# Designing an antibody Fv against a DnaJ-like protein from Nonomuraea

The target, a Nonomuraea DnaJ-like protein or possibly one domain of it: MQRPATPVLDLYGVLGVERAASQDDIKKAYRRLARQLHPDINPSKEAEERFKKVTEAYAVLSDPSQRQLYDVTGRPPKPGRS

The starting Fv, numbered sequentially along each chain: VH: QVQLQESGPGLVKPSETLSLTCTVSGGSIISSYNLWGWIRQPPGKGLEWIGSIDYRGNTLYNPSLKSRVTISVDTSKNQFSLKMNSMTAADTAVYYCAREPVTYTVNDGSILFLGFHYWGQGTLVTVSS VL: QSALTQPPSVSGAPGQRVAISCTGSSANIGAGNDVHWYQQLPRTAPKLLIYGNDMRRSGVPDRFSGSQSGTSASLVITGLQPEDEADYFCQSWDNSLGAAVFGTGTKVTVL

Modelled complex:
Amino acid sequence: MQRPATPVLDLYGVLGVERAASQDDIKKAYRRLARQLHPDINPSKEAEERFKKVTEAYAVLSDPSQRQLYDVTGRPPKPGRS
Amino acid sequence: QVQLQESGPGLVKPSETLSLTCTVSGGSIISSYNLWGWIRQPPGKGLEWIGSIDYRGNTLYNPSLKSRVTISVDTSKNQFSLKMNSMTAADTAVYYCAREPVTYTVNDGSILFLGFHYWGQGTLVTVSS
Amino acid sequence: QSALTQPPSVSGAPGQRVAISCTGSSANIGAGNDVHWYQQLPRTAPKLLIYGNDMRRSGVPDRFSGSQSGTSASLVITGLQPEDEADYFCQSWDNSLGAAVFGTGTKVTVL
């Protein structure tokens, strides 16, 4: 797998953590962002879009297997894996 | 903006069943990111969580009350309800409905509770012969 | 049920600082469960002030702040105002009980 194309905010950037972040750091970052961006707390369309990205980033990075695959491929796993 | 309003009888006879409804306006009860809760407060006393429900009907109950409490949701009416059996004088309280934003962790299913951000005005329920 | 214990009352003169403790256990605050704080004026519904340990709800003055350490949490009111006279409740989740738990409540009196 080649390194990823330059898109886009990578998943670590979405959570505002370093690539070397521990699982605990990833969880803390998600909880901080959820407190700020939750749709019922922050109803703007911009926050809604960002919250979806934050939730998706967390789903990948909080799972050690999916995180490892992401680190190698540079691509998030598809939704609904197996 | 979301508003909640409790409705139901203010007087209940001992041993009978309390039935309350909370009507949600200004937003949909259908939301993956909220729990809908019932909380009560005896006059001059503290707050007691009774239970919560999501729009799919999944419930969390205070174990101290679980044997006589049923919470239900009616998404077509944008409402959720409380039934509490076997009422006694100790159940005299102001009953509040409330909305609590939550999120779920994908890999372990744990809940991040963000506090009760919206409350109804409360309804006093007196249990008296 | 006293899973979260608060002092029954605290008082201060206008402009002073008061702190309200919320003492929990390893089953609730000590398990990393967030602490939320509510203000209740007489004959009104509780109003959320602080959620997630230290997040101020929109419209809450910055003289209110929250913190958490170990198994305890604290709500601090600086620059105490007459309108701050109210009951204050902390709240968290208790893993052992499987329940949301509220603190015993603190009456703040402004002298």
């Amino acid at each position: 797998m080649q390194r990823p194309a330059t898109p886009v905010l990578d998943l670590y950037g979405v959570l505002g953590v370093e690539r070397a972040a521990s699982q605990d750091d990833i969880k803390k970052a998600y909880r901080r962002l959820a407190r700020q961006l939750h749709p019922d707390i922050n109803p703007s369309k911009e926050a809604e879009e960002r919250f979806k990205k934050v939730t998706e980033a967390y789903a990948v990075l909080s799972d050690p297997s999916q995180r490892q695959l992401y680190d190698v491929t540079g691509r998030p796993p598809k939704p609904g894996r197996s | 903006q979301v508003q909640l309003q409790e409705s139901g009888p203010g007087l209940v006879k001992p041993s009978e069943t309390l039935s309350l409804t909370c009507t949600v306006s200004g937003g949909s009860i259908i939301s993956s990111y909220n729990l809908w809760g019932w909380i009560r407060q005896p006059p001059g006393k503290g707050l007691e969580w009774i239970g919560s429900i999501d729009y799919r009907g999944n419930t969390l109950y205070n174990p101290s009350l679980k044997s006589r409490v049923t919470i239900s949701v009616d998404t077509s009416k944008n409402q959720f309800s409380l039934k509490m059996n076997s009422m006694t004088a100790a159940d005299t309280a102001v009953y509040y409905c409330a909305r609590e934003p939550v999120t779920y962790t994908v890999n372990d299913g744990s809940i991040l509770f963000l506090g009760f951000h919206y409350w109804g005005q409360g309804t006093l329920v007196t249990v008296s012969s | 049920q006293s899973a979260l214990t608060q002092p029954p009352s605290v008082s201060g003169a206008p402009g002073q600082r008061v702190a309200i403790s919320c003492t929990g256990s390893s089953a609730n605050i000590g398990a990393g469960n967030d602490v939320h704080w509510y203000q209740q004026l007489p004959r009104t519904a509780p109003k959320l002030l602080i959620y997630g340990n230290d997040m101020r709800r929109s419209g809450v003055p910055d003289r209110f702040s929250g913190s958490q350490s170990g198994t305890s949490a604290s709500l601090v009111i600086t620059g105490l105002q007459p309108e701050d006279e109210a009951d204050y409740f902390c709240q968290s989740w208790d893993n052992s009980l499987g329940a949301a738990v509220f603190g015993t409540g603190t009456k703040v009196t402004v002298l």

Every structure and effect described here is a computed prediction, with no binding measurements behind it.

## Heavy-chain Y33→N

What happens when heavy-chain Y33, in CDR-H1, becomes asparagine? Predicted binding is essentially unchanged, and the starting design remains the incumbent. Asparagine keeps the backbone hydrogen bond and packing with target H38. Both it and heavy-chain T103 lose touch with target F51, so that contact seems dispensable here.

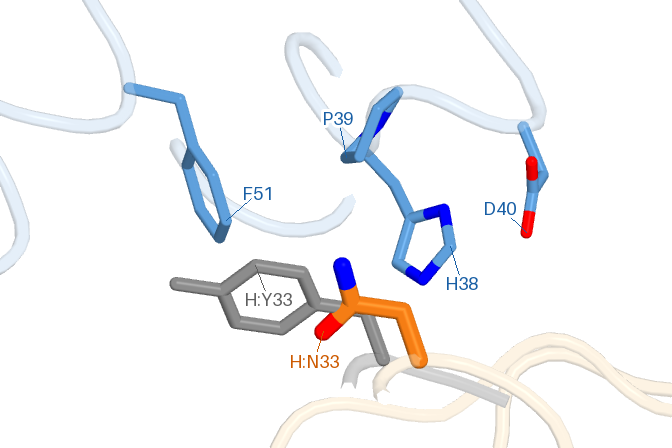
Heavy-chain Y33→N near target H38, P39, D40 and F51, with the old side chain gray, the new one orange and target residues blue. The close-ups each come from a single predicted structure, whose polar contacts are dashed; a bond that most other predictions lack is treated as absent in the text.

## Heavy-chain H117→A

How does alanine fare in place of heavy-chain H117, in CDR-H3? It is predicted to diminish binding. Histidine rests against target I41, while the mutant has no reliable docking position. A methyl group may be too short to cover that hydrophobic side chain.

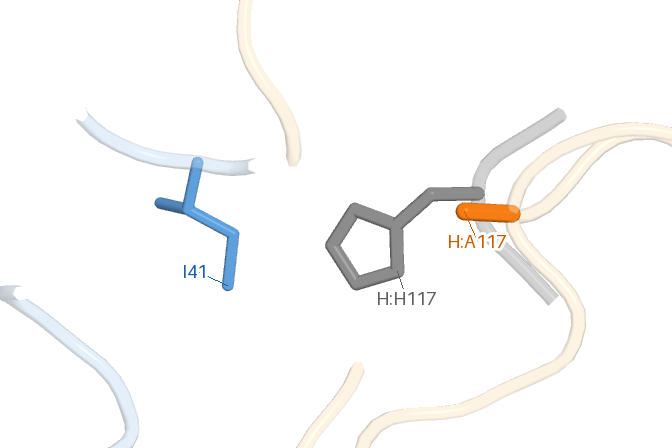
Heavy-chain H117→A beside target I41.

## Heavy-chain N34→M and light-chain G32→A

What comes of pairing heavy-chain N34→M in CDR-H1 with light-chain G32→A in CDR-L1? Predicted binding holds steady, and neither mutation is kept. Methionine trades a hydrogen bond to target D40 for packing against target H38 and D40. Alanine preserves glycine's backbone hydrogen bond to target R31.

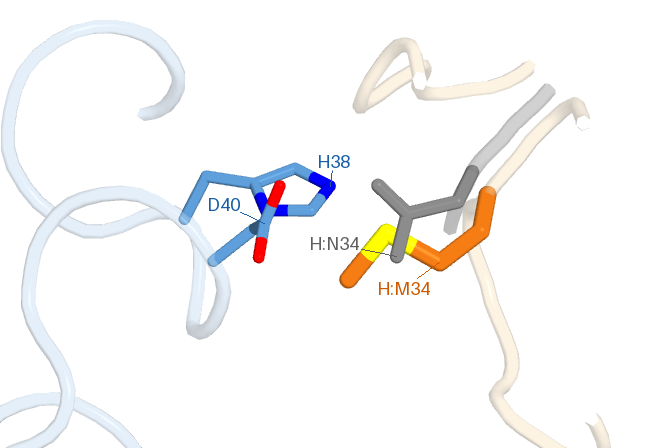
Heavy-chain N34→M with target H38 and D40.

## Heavy-chain N34→L

And if heavy-chain N34 becomes leucine, with nothing else changed? This mutant is predicted to boost binding and becomes the incumbent. Leucine packs against target D40 where asparagine forms a hydrogen bond, and heavy-chain Y33 gains contact with target P39. A close fit to this target loop appears to be worth more than the polar bond.

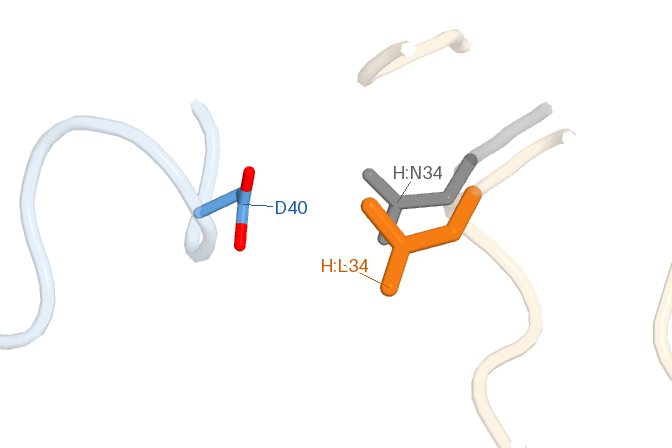
Heavy-chain N34→L next to target D40.

## Heavy-chain L34→V and R99→V

What do valines do at heavy-chain L34 and, in CDR-H3, R99? Together they are predicted to diminish binding. Valine at 34 still touches target D40, but valine at 99 cannot replace arginine's salt bridge to it. Nearby contacts shift: heavy-chain S31 hydrogen-bonds to target D40, while heavy-chain P101 moves from target D40 to I41. The missing charge pair is a likely cause, though the mutations are not separated.

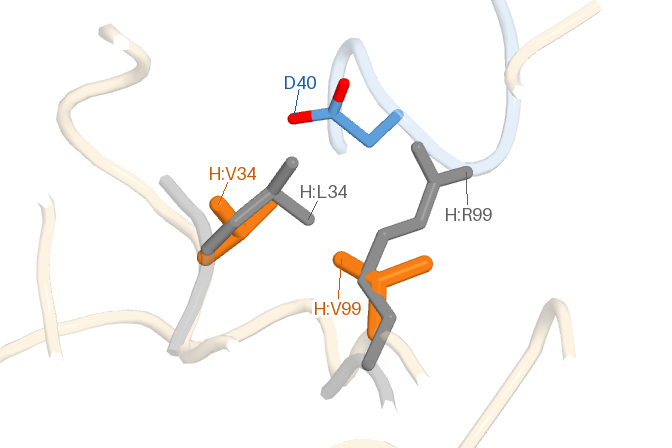
Heavy-chain L34→V and R99→V around target D40.

## Heavy-chain R99→E and light-chain G52→A

What follows from heavy-chain R99→E together with light-chain G52→A, in CDR-L2? The pair is predicted to diminish binding sharply, and no credible complex emerges. Glutamate would put a negative charge where arginine pairs with the acidic target D40. Alanine adds bulk where glycine just grazes target R35. Either could be responsible.

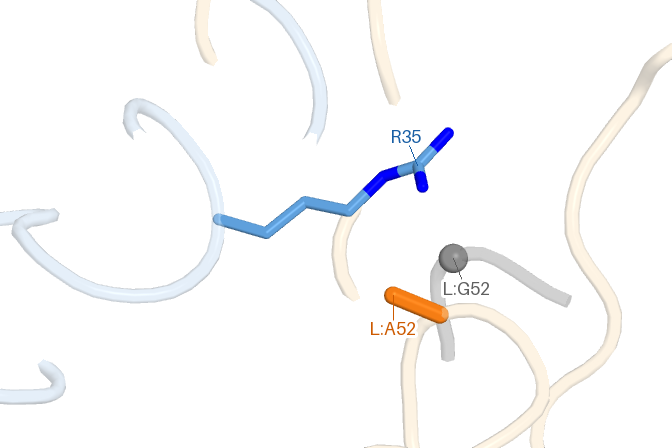
Light-chain G52→A near target R35.

## Light-chain Y51→R

How does arginine serve at the framework position light-chain Y51? The prediction is for greatly diminished binding. Tyrosine lies against target R35 and I41 and hydrogen-bonds to the backbone of R35, whereas the mutant cannot be placed with confidence. Removing the ring and bringing a positive charge close to a target arginine probably both hurt.

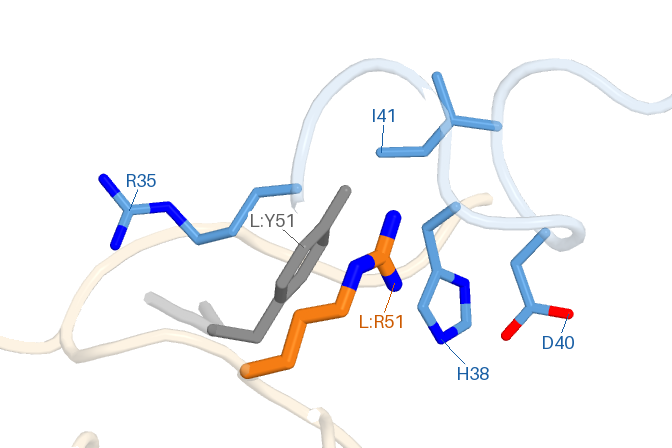
Light-chain Y51→R among target R35, H38, D40 and I41.

## Heavy-chain T105→I and H117→R

What is the effect of heavy-chain T105→I and H117→R, both in CDR-H3? They are predicted to boost binding, and both pass into the new incumbent. Threonine touches only target Y58, while the more hydrophobic isoleucine also reaches target K27 and Y30. Arginine, with its long aliphatic stem, keeps histidine's contact with target I41. This mutant cannot show which mutation matters more.

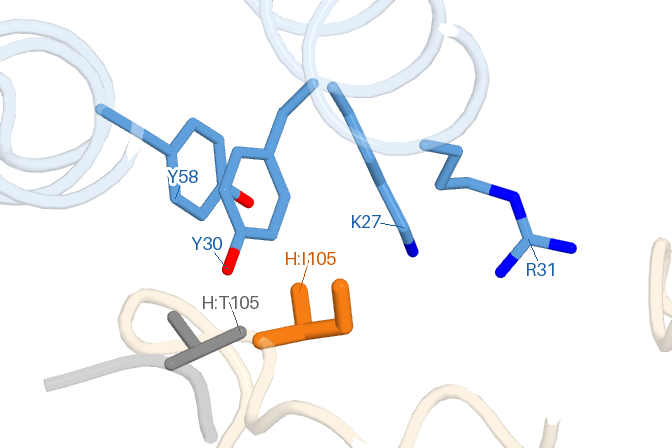
Heavy-chain T105→I with target K27, Y30, R31 and Y58.

## Light-chain Y51→L

Can leucine stand in for light-chain Y51? The swap is predicted to diminish binding. Leucine loses both the hydrogen bond and the packing with target R35 and only brushes target I41. Heavy-chain contacts with target P39 and K27 also disappear. Hydrophobicity alone seems insufficient without tyrosine's reach and flat ring.

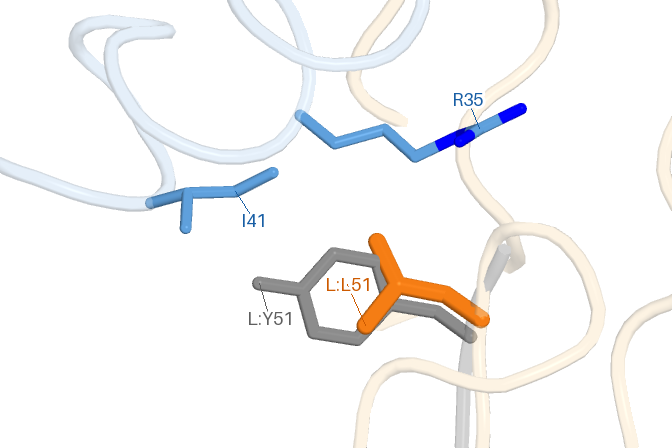
Light-chain Y51→L beside target R35 and I41.

## Light-chain G52→L

What about leucine at light-chain G52? Binding is predicted to diminish steeply, with no trustworthy placement on the target. Glycine sits at the very edge of target R35, so there may be no room for a side chain, or the loop may need glycine's backbone freedom. Either reading also fits the earlier mutant containing light-chain G52→A.

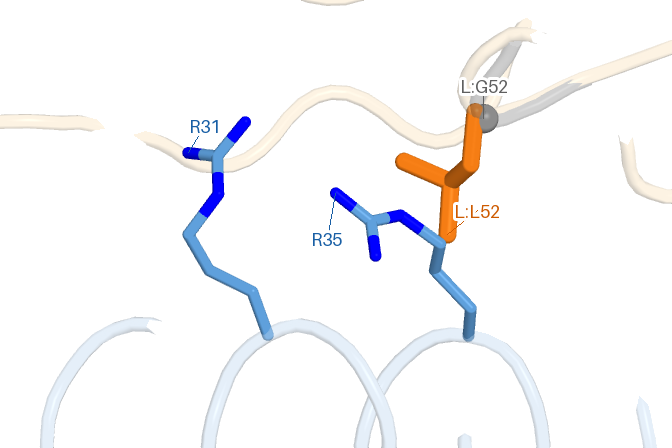
Light-chain G52→L laid onto the incumbent's pose, with target R31 and R35.

## Heavy-chain L114→W

How does the interface respond to tryptophan at heavy-chain L114, in CDR-H3? Diminished binding is the prediction. Tryptophan keeps leucine's contacts with target R35, H38 and I41 and adds A34. Other contacts form too, but heavy-chain Y33 leaves target F51, heavy-chain T103 loses its hydrogen bond to target Y30, and heavy-chain I105 leaves target K27. The large ring may unsettle a fit that leucine already satisfies.

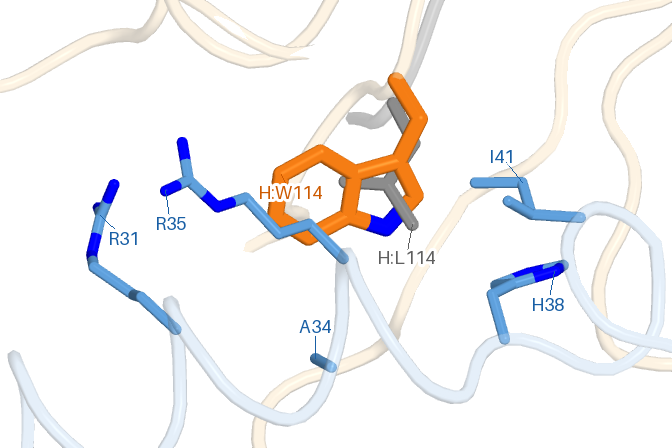
Heavy-chain L114→W among target R31, A34, R35, H38 and I41.

## Heavy-chain P101→R

What if heavy-chain P101, in CDR-H3, becomes arginine? This is predicted to diminish binding severely. Proline nestles against target H38 and D40, and the mutant finds no dependable binding mode. Although arginine could in principle pair with that aspartate, the spot probably needs proline's compactness or rigidity.

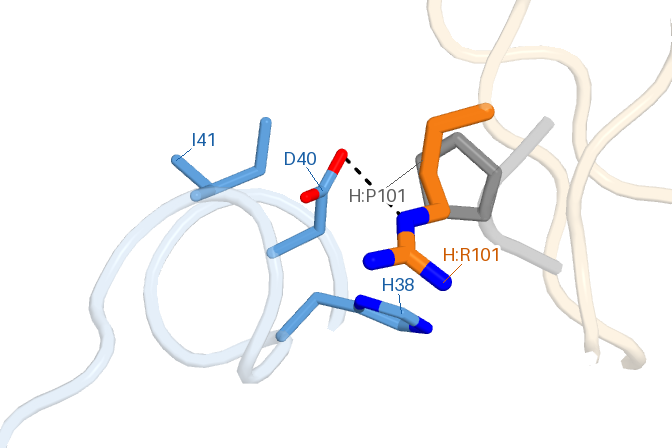
Heavy-chain P101→R near target H38, D40 and I41.

## Heavy-chain I105→G

What does removing the side chain of heavy-chain I105 do? Predicted binding hardly moves, and the incumbent keeps isoleucine. Glycine gives up the packing on target K27, Y30 and Y58, and heavy-chain D108 loses its salt bridge to target K27. New contacts, of heavy-chain T103 with target F51 and heavy-chain V106 with target A59, may compensate. This cautions against crediting isoleucine alone for the earlier predicted boost.

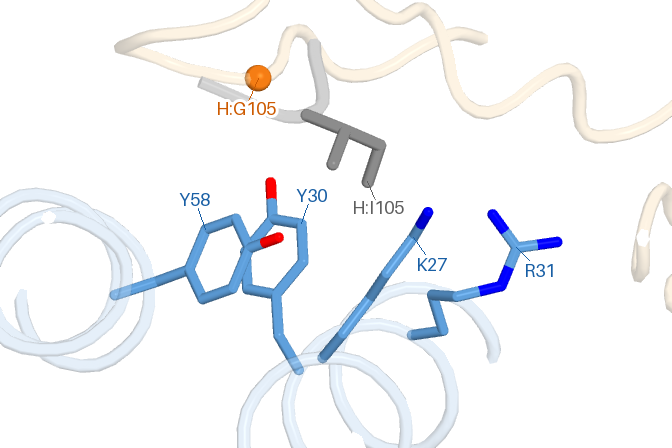
Heavy-chain I105→G with target K27, Y30, R31 and Y58.

## Heavy-chain T103→N

How does asparagine compare with heavy-chain T103, in CDR-H3? The two are about level in predicted binding, so threonine stays. Asparagine retains the hydrogen bond to target Y30 but no longer packs against it. Heavy-chain N107 gains a hydrogen bond to the backbone of target A59, while light-chain Y51 loses its own to target R35, perhaps an even trade.

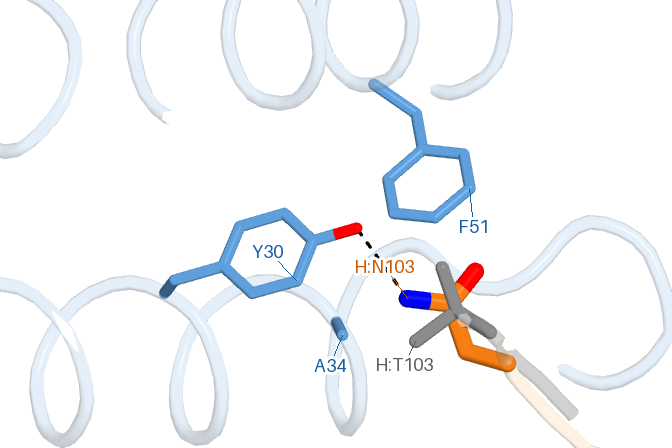
Heavy-chain T103→N near target Y30, A34 and F51.

## Heavy-chain Y33→K and light-chain Y51→K

What happens with lysines at both heavy-chain Y33 and light-chain Y51? Predicted binding diminishes drastically, and no convincing complex forms. The first mutation removes a ring from target H38, P39 and F51, and the second removes one from target R35 and I41. The light-chain change could suffice, judging by the arginine mutant there, but it is not isolated.

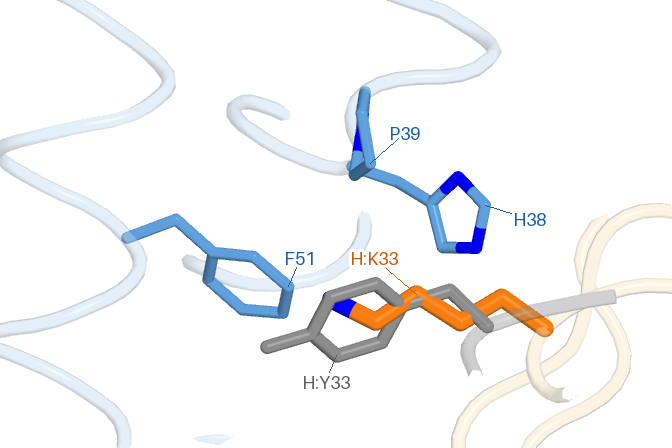
Heavy-chain Y33→K beside target H38, P39 and F51.

## Heavy-chain V106→P

What does proline do at heavy-chain V106, in CDR-H3? It is predicted to boost binding, making this mutant the incumbent. Valine only skims target Y58 and S62, whereas proline settles against target Y30, Y58 and A59. Heavy-chain N107 also hydrogen-bonds to the backbone of target A59, although heavy-chain T103 and I105 stop packing on target Y30 and K27, respectively. Proline plausibly holds the loop in a shape that suits these helices.

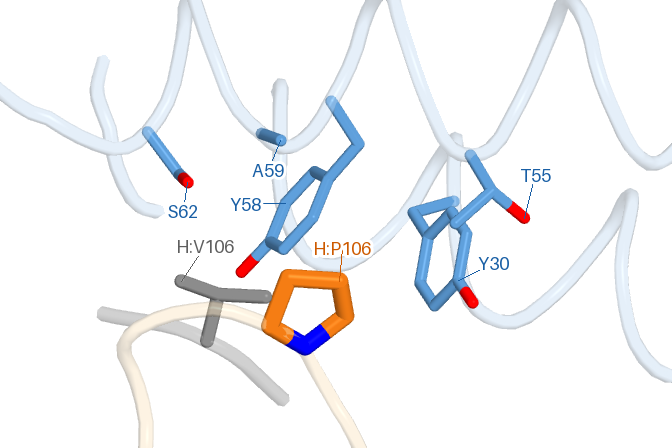
Heavy-chain V106→P with target Y30, T55, Y58, A59 and S62.

## Heavy-chain T103→S and P106→Y

How do heavy-chain T103→S and P106→Y work together? The combination is predicted to diminish binding greatly. Serine exchanges threonine's contact with target F51 for a hydrogen bond and packing with target Y30. Tyrosine touches only target A59, giving up proline's contacts with Y30 and Y58, and heavy-chain N107 shifts from target A59 to S62. Losing proline's fit may be the main cost, but serine could contribute.

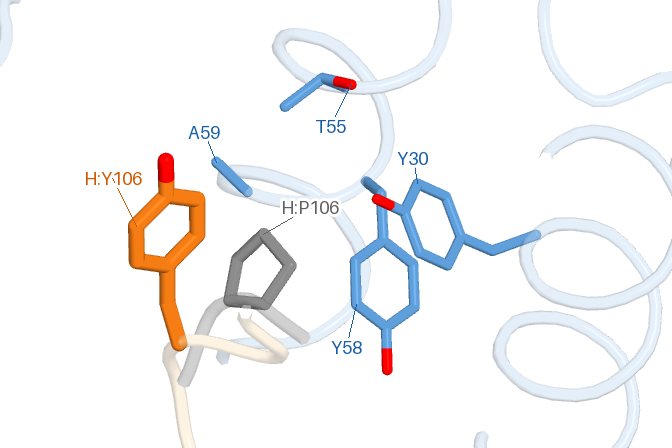
Heavy-chain P106→Y near target Y30, T55, Y58 and A59.

## Heavy-chain T103→V

What results from valine at heavy-chain T103? A boost in binding is predicted, and the mutant takes over as incumbent. Valine has threonine's shape with a methyl in place of the hydroxyl. It keeps the contact with target F51 and adds packing on target Y30, suggesting that these aromatic rings prefer a nonpolar neighbor.

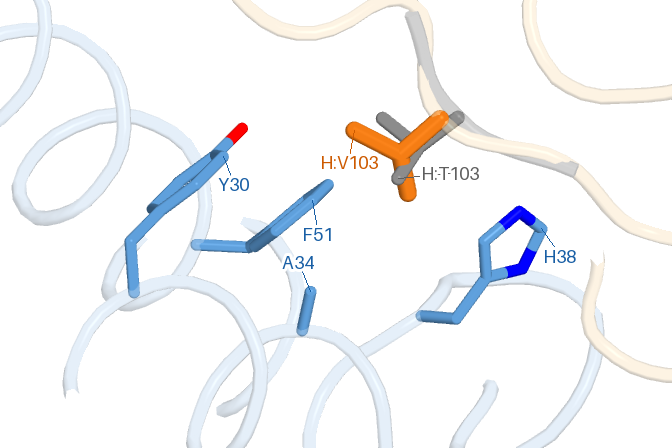
Heavy-chain T103→V among target Y30, A34, H38 and F51.

## The resulting design

Which design is best overall? It is this last incumbent, carrying heavy-chain N34→L, T103→V, T105→I, V106→P and H117→R with an unchanged light chain. Its interface is modelled with confidence, and it is predicted to bind far better than the starting Fv.

Its sequence: VH: QVQLQESGPGLVKPSETLSLTCTVSGGSIISSYLLWGWIRQPPGKGLEWIGSIDYRGNTLYNPSLKSRVTISVDTSKNQFSLKMNSMTAADTAVYYCAREPVVYIPNDGSILFLGFRYWGQGTLVTVSS VL: QSALTQPPSVSGAPGQRVAISCTGSSANIGAGNDVHWYQQLPRTAPKLLIYGNDMRRSGVPDRFSGSQSGTSASLVITGLQPEDEADYFCQSWDNSLGAAVFGTGTKVTVL

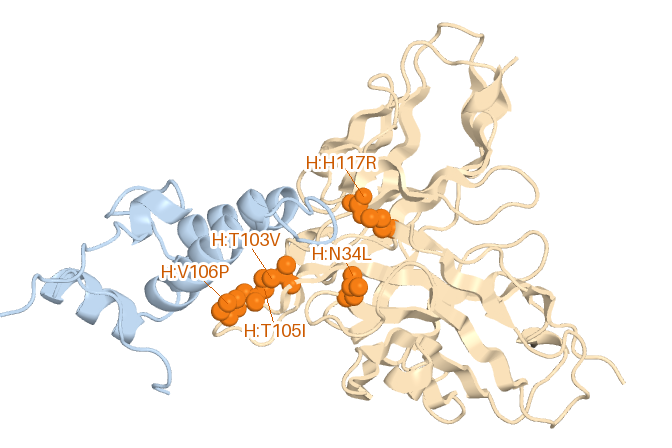
The final complex, with the target pale blue, the binder pale orange and side chains that differ from the start as orange spheres.

## What the target wants

What do the predictions favor? Against the helical surface of target Y30, F51, Y58 and A59, they favor compact nonpolar side chains, especially valine at heavy-chain 103 and proline at 106. Heavy-chain 105 is more forgiving.

Around the target's H38–I41 loop, they favor heavy-chain L34 and P101 for close packing, R99 to pair with target D40, and L114 and a long side chain at 117 to cover target I41. Heavy-chain Y33 and V102 make backbone hydrogen bonds to target H38, though asparagine also serves at 33. Near target R31 and R35, the modelled interface retains the salt bridges of light-chain D34, which no mutant tests, and the predictions favor tyrosine at light-chain 51 and glycine at 52.

The predictions argue against positive charge or leucine at light-chain 51, added bulk at light-chain 52 or heavy-chain 101 and 114, and alanine at heavy-chain 117. Less certainly, since those mutations come in pairs, they also argue against giving up heavy-chain R99 or P106.